The nanobody in this series covered a face of its target built from β-strands and neighbouring loops. The surface is rich in arginine, with a hydrophobic patch of leucine, valine and isoleucine among the charges and a glutamate close by. The target was a type II toxin-antitoxin system RelE/ParE family toxin from Actinomycetes.

Target sequence: MSYQVEFTSAAAKQIRKLQRPVRERLLDAIEDLQDDPRPHGARKLVGEAIAWRIRVGDYRVIYEVVDESLVVTVIRAAHRREVYR

Starting nanobody: QLQLVESGGGLVQAGGSLRLSCTASGSTDGMGWFRQGPGKEREFVAYIISDGDRTYYADSVKGRFTISRDNAKNTLYLQMNSLKSEDTAVYYCAANDDDYDDGKDVWGKGTRVTVSS

Predicted complex (target, then binder):
Amino acid sequence: MSYQVEFTSAAAKQIRKLQRPVRERLLDAIEDLQDDPRPHGARKLVGEAIAWRIRVGDYRVIYEVVDESLVVTVIRAAHRREVYR
Amino acid sequence: QLQLVESGGGLVQAGGSLRLSCTASGSTDGMGWFRQGPGKEREFVAYIISDGDRTYYADSVKGRFTISRDNAKNTLYLQMNSLKSEDTAVYYCAANDDDYDDGKDVWGKGTRVTVSS
Repeated sequence: MSYQVEFTSAAAKQIRKLQRPVRERLLDAIEDLQDDPRPHGARKLVGEAIAWRIRVGDYRVIYEVVDESLVVTVIRAAHRREVYR
Repeated sequence: QLQLVESGGGLVQAGGSLRLSCTASGSTDGMGWFRQGPGKEREFVAYIISDGDRTYYADSVKGRFTISRDNAKNTLYLQMNSLKSEDTAVYYCAANDDDYDDGKDVWGKGTRVTVSS
């Protein structure tokens, strides 16, 4: 079963701004969602009807999954804020 | 450690309005509001992904509640209009803690909203 991946305008802009090595790593991880939209390490953001998150190093990719239409929509791709002490 | 502090709860007449606030001590991927009425399970109210590009609402509050975020203040808001007695609940702010890979949810202590007729 293969999902189509779409990007919101915001997510596309965020990905375009990334340094090339980071962008490639994130796009590789996003591509893997086509075959398994809920991989190990994915978790729902607070509650059942809310988007999913995966981690790629210090980055987070937030996405929605619509199983009925086999679509994954990437909503956000951004660096986690560093915790400063 | 991510900490969330709610404020703005109180007593309000049916049909009235109230604005809740939640200040986060750090950045999050998203933040949201949940509520628990007397004798009921905690239920989803509204959620916003960081940057405000995507918002989610429970059907029971659509058109009446508006979630928003001030990124400069790291503060989440819930504007509640046209309040009904069934909106009476303790409202909780929630977010995902992403310090490590454990991905635990973080919850505030809650702020009480009572809607009287």

No laboratory measurements were involved, so every structure and every effect on binding is a computational prediction. Residues are numbered sequentially along each chain, without an antibody numbering scheme. Each round made one change to the nanobody and compared it with the parent sequence, meaning the best design up to that point.

## Round 1: Asp105 to Phe

Phenylalanine in place of Asp105 left predicted binding about the same. The aspartate had formed a salt bridge with target Arg43 and rested against target Val46, whereas the ring lay against target Leu45. Nearby packing shifted, with binder Phe44 taking over from Phe34 at target Val46. The new hydrophobic contacts may have roughly paid for the lost charge pair, and the change was not kept.

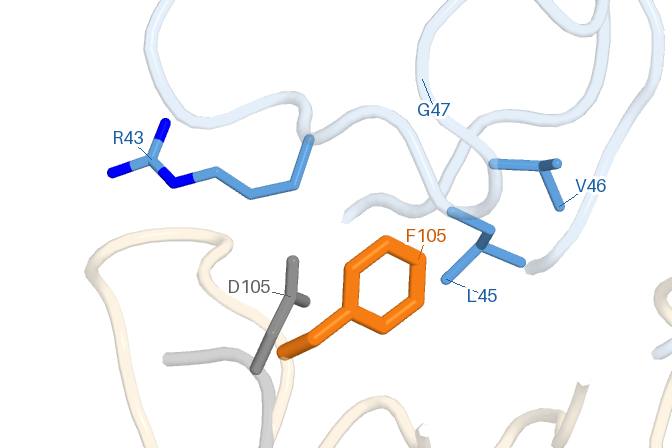
Phenylalanine (orange) in place of Asp105 (gray), with target Arg43, Leu45, Val46 and Gly47 in blue. Throughout, dashed lines are the polar contacts of just the one model drawn; a bond that most other predictions lack is treated as absent in the text.

## Round 2: Arg54 to Glu

With glutamate in place of Arg54, the nanobody was predicted to bind worse. The arginine had paired with target Glu64 and lain against target Ile75, and the variant could not be placed reliably on the toxin. Putting one carboxylate beside another probably turned attraction into repulsion. Arg54 stayed.

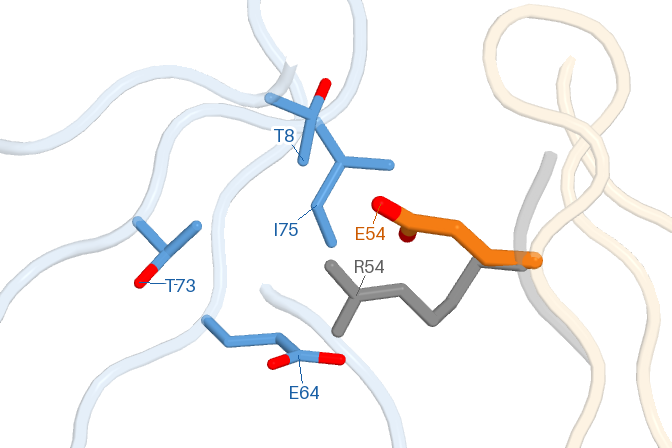
Glutamate in place of Arg54, with the variant overlaid on the parent's pose beside target Thr8, Glu64, Thr73 and Ile75.

## Round 3: Tyr100 to Gln

Glutamine in place of Tyr100 made little difference to predicted binding. The tyrosine had hydrogen-bonded to target Arg55 through its backbone, while the glutamine only grazed target Arg53 and Arg55. Binder Ile49 and Ser50 also drew away from target Arg76. The aromatic ring apparently contributed little, and the parent sequence was retained.

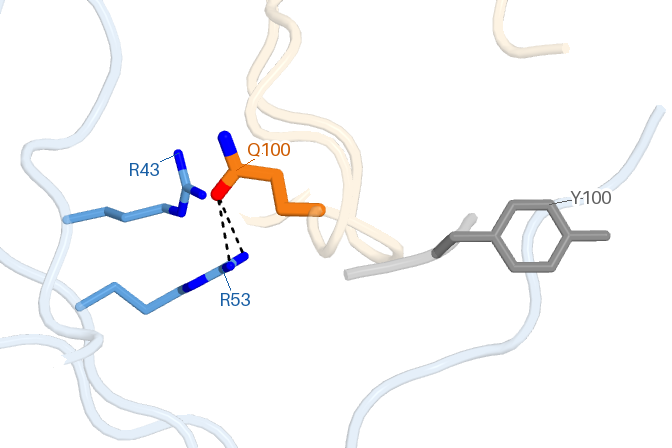
Glutamine in place of Tyr100, with the parent overlaid on the new pose near target Arg43 and Arg53.

## Round 4: Asp29 to Trp

The variant with tryptophan in place of Asp29 was predicted to bind about as well as the parent sequence. The aspartate had made salt bridges with target Arg53 and Arg76 and touched target Arg60 and Ile62. Tryptophan kept only the contact with Ile62. Its large nonpolar surface may have compensated, or the salt bridges may have been worth less than they appeared, since charged groups must shed water to pair. Asp29 remained.

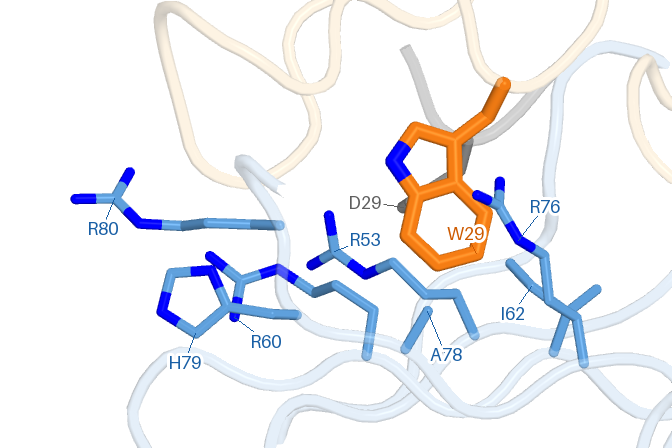
Tryptophan in place of Asp29, among target residues including Arg53, Arg60, Ile62 and Arg76.

## Round 5: Tyr100 to Asp

Predicted binding was essentially unchanged by aspartate in place of Tyr100. The backbone hydrogen bond to target Arg55 gave way to glancing contact with target Arg53 and Arg55, and no salt bridge formed. An aromatic, a neutral polar and an acidic residue had now fared alike, suggesting that this side chain pointed largely into solvent. The tyrosine was left as it was.

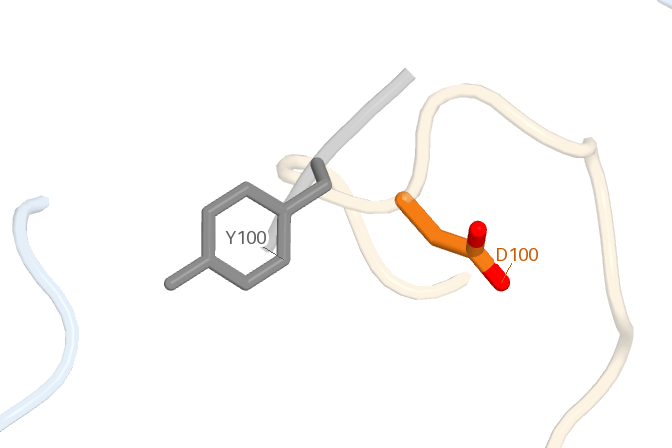
Aspartate in place of Tyr100, with the parent overlaid on the new pose and no target residue near enough to draw.

## Round 6: Asp51 to Thr

Threonine in place of Asp51 gave a design predicted to bind worse. The aspartate had formed a salt bridge with target Arg76, and no dependable arrangement of the complex emerged for the variant. Threonine removed the charge while still occupying space with a branched side chain, and either feature could have mattered. The change was dropped.

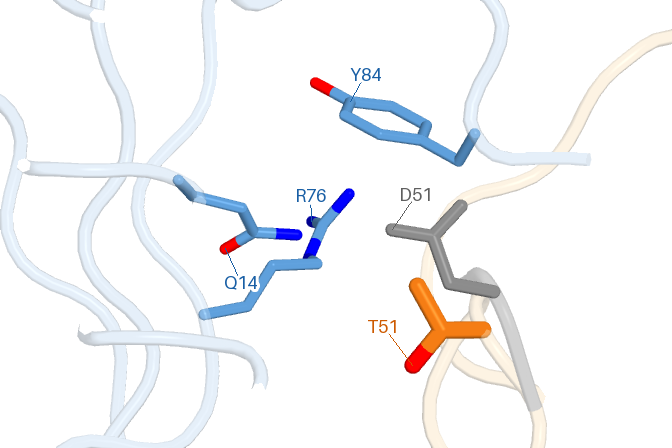
Threonine in place of Asp51, near target Gln14, Arg76 and Tyr84.

## Round 7: Ser50 to Val

With valine in place of Ser50, the nanobody was predicted to bind better. Serine had simply rested against target Arg76, whereas the valine's backbone hydrogen-bonded to it. Elsewhere, binder Asp98 gained a salt bridge with target Arg60, and binder Ser27 reached target Tyr84 and the backbone of Arg80.

Valine's side chain cannot form hydrogen bonds, but its β-branching restricts the main chain and may have held the loop in a more suitable shape. This variant became the parent sequence.

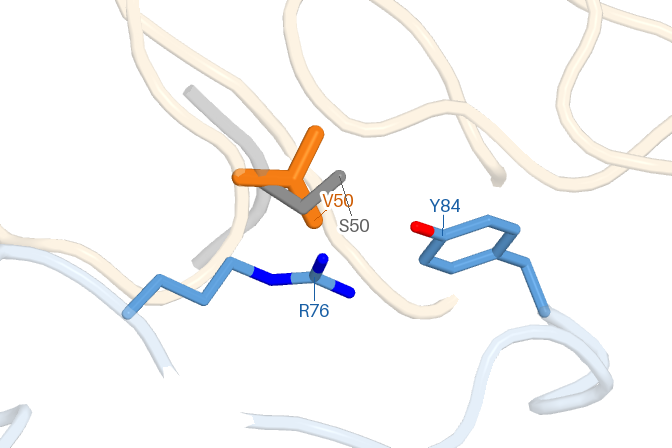
Valine in place of Ser50, beside target Arg76 and Tyr84.

## Round 8: Val50 to Glu

Glutamate in place of Val50 made predicted binding far worse. Valine's backbone had bonded to target Arg76, but the variant's position on the toxin was too uncertain for contacts to be assigned. Although an acid near an arginine looks attractive, the results with serine, valine and glutamate suggested a site suited to a compact, uncharged residue. Val50 was retained.

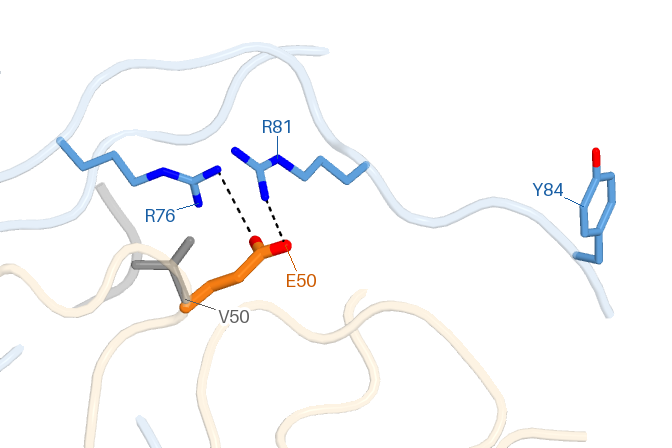
Glutamate in place of Val50, with target Arg76, Arg81 and Tyr84.

## Round 9: Gly103 to Ala

Alanine in place of Gly103 had no appreciable effect on predicted binding. In this parent the glycine made no consistent contact with the toxin, while the alanine's backbone hydrogen-bonded to target Arg43. There seemed to be room for a methyl group, but the added bond brought no clear benefit, and the glycine stayed.

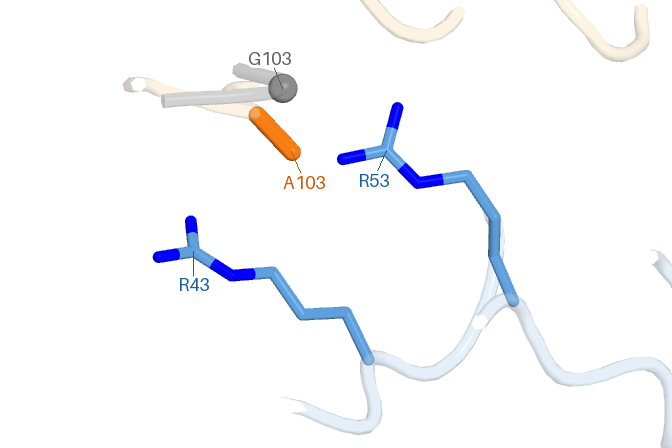
Alanine in place of Gly103, near target Arg43 and Arg53.

## Round 10: Asp51 to Gly

The design carrying glycine in place of Asp51 was predicted to bind better. With Val50 beside it, the aspartate no longer paired with target Arg76 and instead sat near the like charge of target Glu82. Glycine removed that carboxylate and preserved a backbone hydrogen bond to target Gln14. Binder Asn71 settled against target Tyr84 and Arg85, while binder Ser27 lost its contacts from round 7 and binder Ile49 left target Arg76.

Relief of repulsion probably helped, and the absence of a side chain may have allowed a closer fit. Gly51 joined Val50 in the parent sequence.

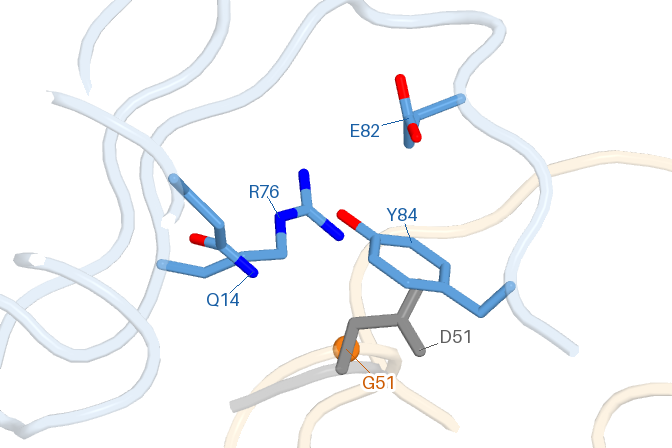
Glycine in place of Asp51, with target Gln14, Arg76, Glu82 and Tyr84.

## Round 11: Arg54 to Ile

Isoleucine in place of Arg54 produced a variant predicted to bind far worse. Arginine had supplied both packing against target Ile75 and a salt bridge to target Glu64, and without it the model found no convincing placement. A short hydrophobic side chain presumably lacked the reach and the charge that this site favored. The change was discarded.

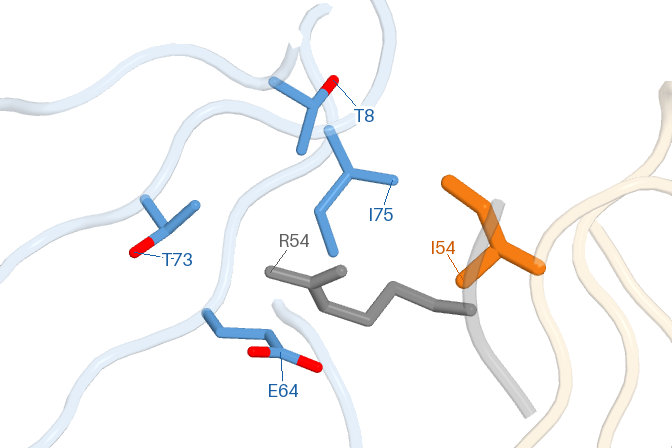
Isoleucine in place of Arg54, facing target Thr8, Glu64, Thr73 and Ile75.

## Round 12: Gly51 to Glu

Predicted binding worsened with glutamate in place of Gly51. The backbone bond to target Gln14 survived, and the glutamate added a salt bridge with target Arg76, along with some new packing elsewhere. However, binder Val50 lost target Tyr84, and binder Asn71 lost both target Tyr84 and Arg85. The fit against the toxin's C-terminal end appeared to be worth more than the new charge pair, and Gly51 was kept.

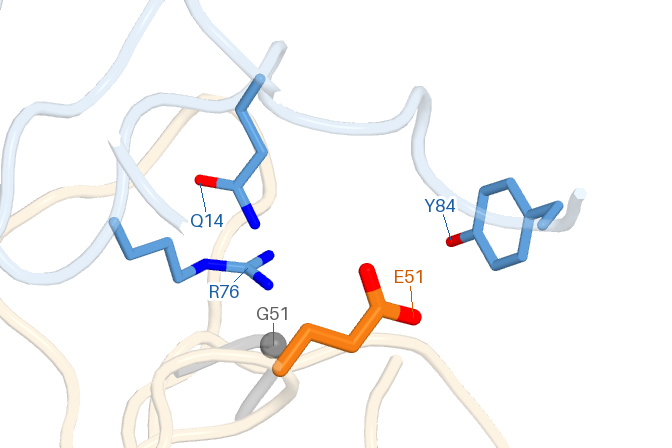
Glutamate in place of Gly51, beside target Gln14, Arg76 and Tyr84.

## Round 13: Asp102 to Tyr

With tyrosine in place of Asp102, the design was predicted to bind worse. The aspartate's backbone had hydrogen-bonded to target Arg43, which the tyrosine merely brushed. Binder Tyr100 also lost its backbone bond to target Arg55. Because both losses involved the main chain, the bulky ring may have altered the shape of the loop. The parent sequence stood.

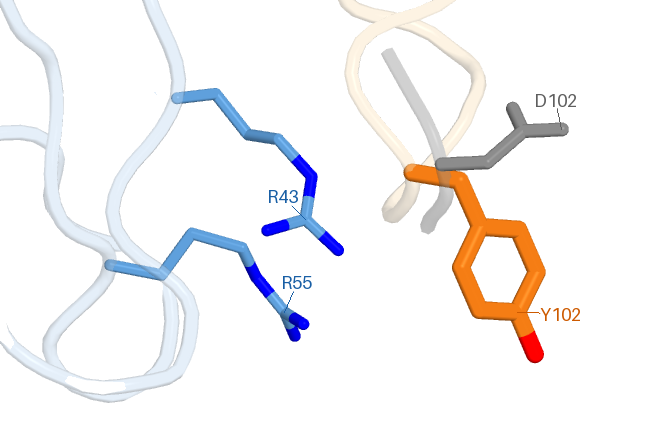
Tyrosine in place of Asp102, near target Arg43 and Arg55.

## Round 14: Asp102 to Arg

Arginine in place of Asp102 also weakened predicted binding. The backbone bond to target Arg43 disappeared, the new arginine found no lasting partner, and binder Val50 lost contact with target Tyr84. Together with the tyrosine result, this suggested that a small acidic residue suited a loop lying beside the target's arginines, even without a direct salt bridge. Asp102 stayed.

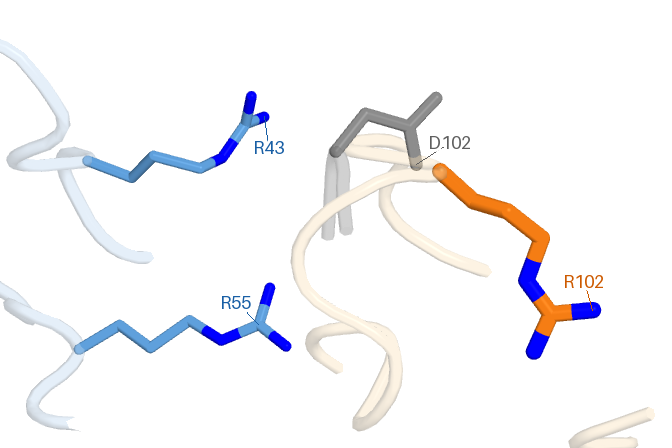
Arginine in place of Asp102, near target Arg43 and Arg55.

## Round 15: Asp29 to Arg

The nanobody with arginine in place of Asp29 was predicted to bind far worse. The aspartate had paired with target Arg53 and Arg76 while touching target Leu45 and Ile62, and the variant had no well-defined binding mode. Neutral tryptophan had been tolerated here in an earlier parent, so neither bulk nor loss of the acid seemed a sufficient explanation. A positive charge amid the target's arginines was the likelier cause, and the change was rejected.

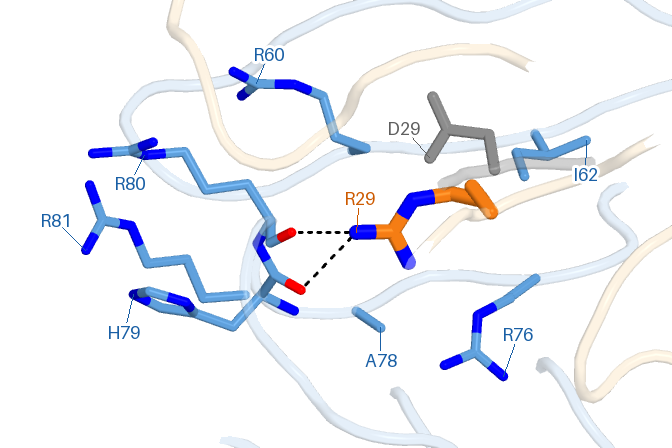
Arginine in place of Asp29, among target residues including Arg60, Ile62, Arg76, Arg80 and Arg81.

## Round 16: Ile49 to Phe

Phenylalanine in place of Ile49 caused a large fall in predicted binding. The isoleucine had nestled against target Ile62 and Ile75 on the strands, and the variant could not be positioned with any certainty. Both side chains are hydrophobic, so the difficulty probably lay in fitting a wide, rigid ring where a branched aliphatic group had been. Ile49 was retained.

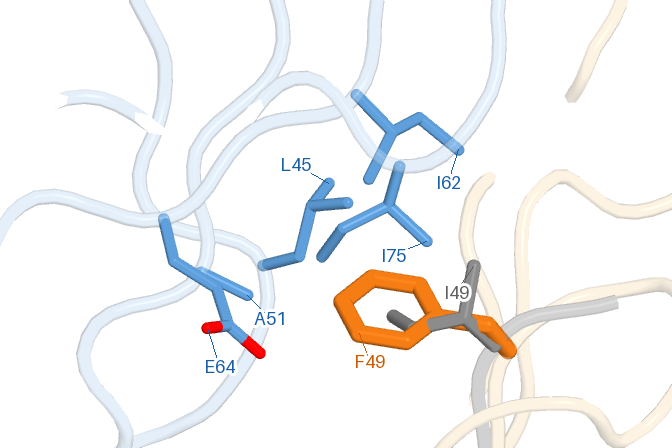
Phenylalanine in place of Ile49, with target Leu45, Ala51, Ile62, Glu64 and Ile75.

## Round 17: Arg54 to Tyr

With tyrosine in place of Arg54, the variant was predicted to bind far worse. The ring still touched target Ile75, but the salt bridge and packing with target Glu64 were gone. Binder Tyr56 also ceased to lie against that glutamate, and binder Gly51 lost its bond to target Gln14. All three replacements for Arg54 had lacked a positive charge, pointing to the pairing with Glu64 as the important feature. The arginine stayed.

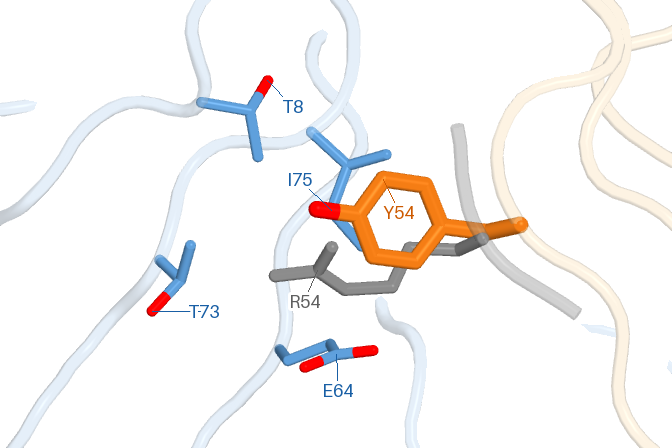
Tyrosine in place of Arg54, facing target Thr8, Glu64, Thr73 and Ile75.

## Round 18: Gly51 to Tyr

Tyrosine in place of Gly51 yielded a design predicted to bind worse. It kept the backbone bond to target Gln14 and added contact with target Val83, but binder Asn71 separated from target Tyr84 and Arg85. Glutamate had caused the same separation, which supported the inference that a side chain here obstructed the fit at the toxin's C-terminus. Gly51 remained.

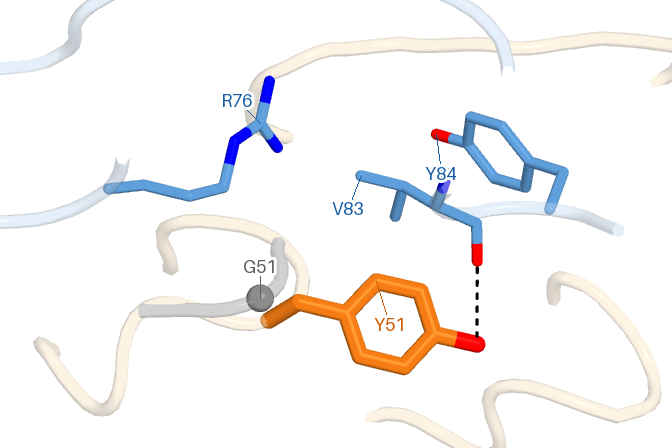
Tyrosine in place of Gly51, beside target Arg76, Val83 and Tyr84.

## Round 19: Asp105 to Phe

Phenylalanine in place of Asp105, now alongside Val50 and Gly51, gave a nanobody predicted to bind far better. In this parent the aspartate touched target Val46 without forming a salt bridge, and the ring took over that contact. Binder Phe44 gained target Val46 as binder Phe34 left target Val46 and Gly47. Binder Tyr56 reached target Ala51, and binder Asn96 hydrogen-bonded to the backbone of target Leu45, although binder Tyr100 lost its bond to target Arg55.

In round 1, the same change had sacrificed a salt bridge with target Arg43. Here it replaced an unpaired charge against a nonpolar residue, which may explain the different result. The change was kept.

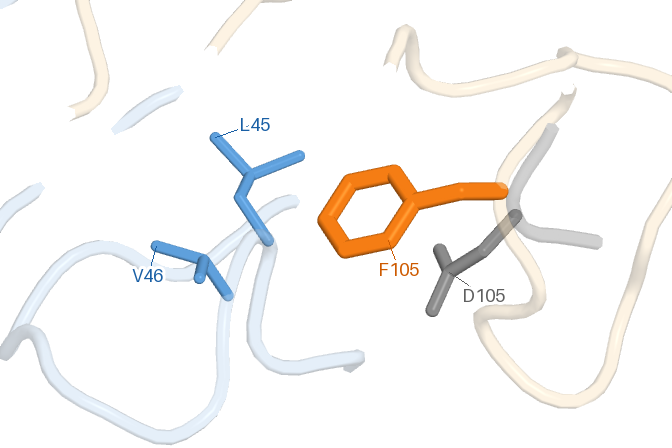
Phenylalanine in place of Asp105, with target Leu45 and Val46.

## The design and its interface

The best design of the series carried valine in place of Ser50, glycine in place of Asp51 and phenylalanine in place of Asp105. It was predicted to bind far better than the starting nanobody, and its interface was modelled with confidence.

Final nanobody: QLQLVESGGGLVQAGGSLRLSCTASGSTDGMGWFRQGPGKEREFVAYIIVGGDRTYYADSVKGRFTISRDNAKNTLYLQMNSLKSEDTAVYYCAANDDDYDDGKFVWGKGTRVTVSS

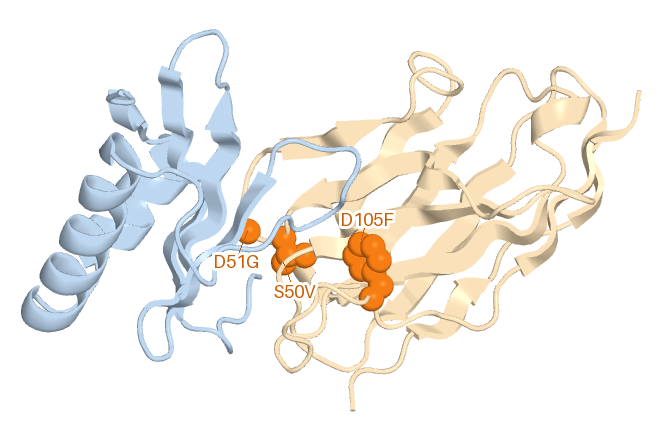
The whole final complex, with the target in pale blue, the nanobody in pale orange and the side chains that differ from the start as orange spheres.

The predictions favored a binder that matched the toxin's charges locally. In the final model, binder Asp29, Asp98, Asp99 and Asp101 faced the basic surface formed by target Arg53, Arg55, Arg60, Arg76 and Arg80. Binder position 29 tolerated tryptophan but not arginine, and position 102 preferred aspartate to either larger residue tried. Target Glu64 called for the opposite charge, supplied by binder Arg54 and supported by a hydrogen bond from binder Tyr56.

At the hydrophobic contacts, the predictions favored binder isoleucine at 49 against target Ile62 and Ile75, a compact valine at 50 beside target Tyr84, and no side chain at 51. With those present, phenylalanine at 105 suited target Val46. Binder positions 100 and 103 were indifferent to the changes tried. On this computed evidence, the things to avoid in the binder were loss of Arg54, a positive charge at 29 or 102, a bulky ring at 49, 51 or 102, and glutamate at 50 or 51, even with a target arginine nearby.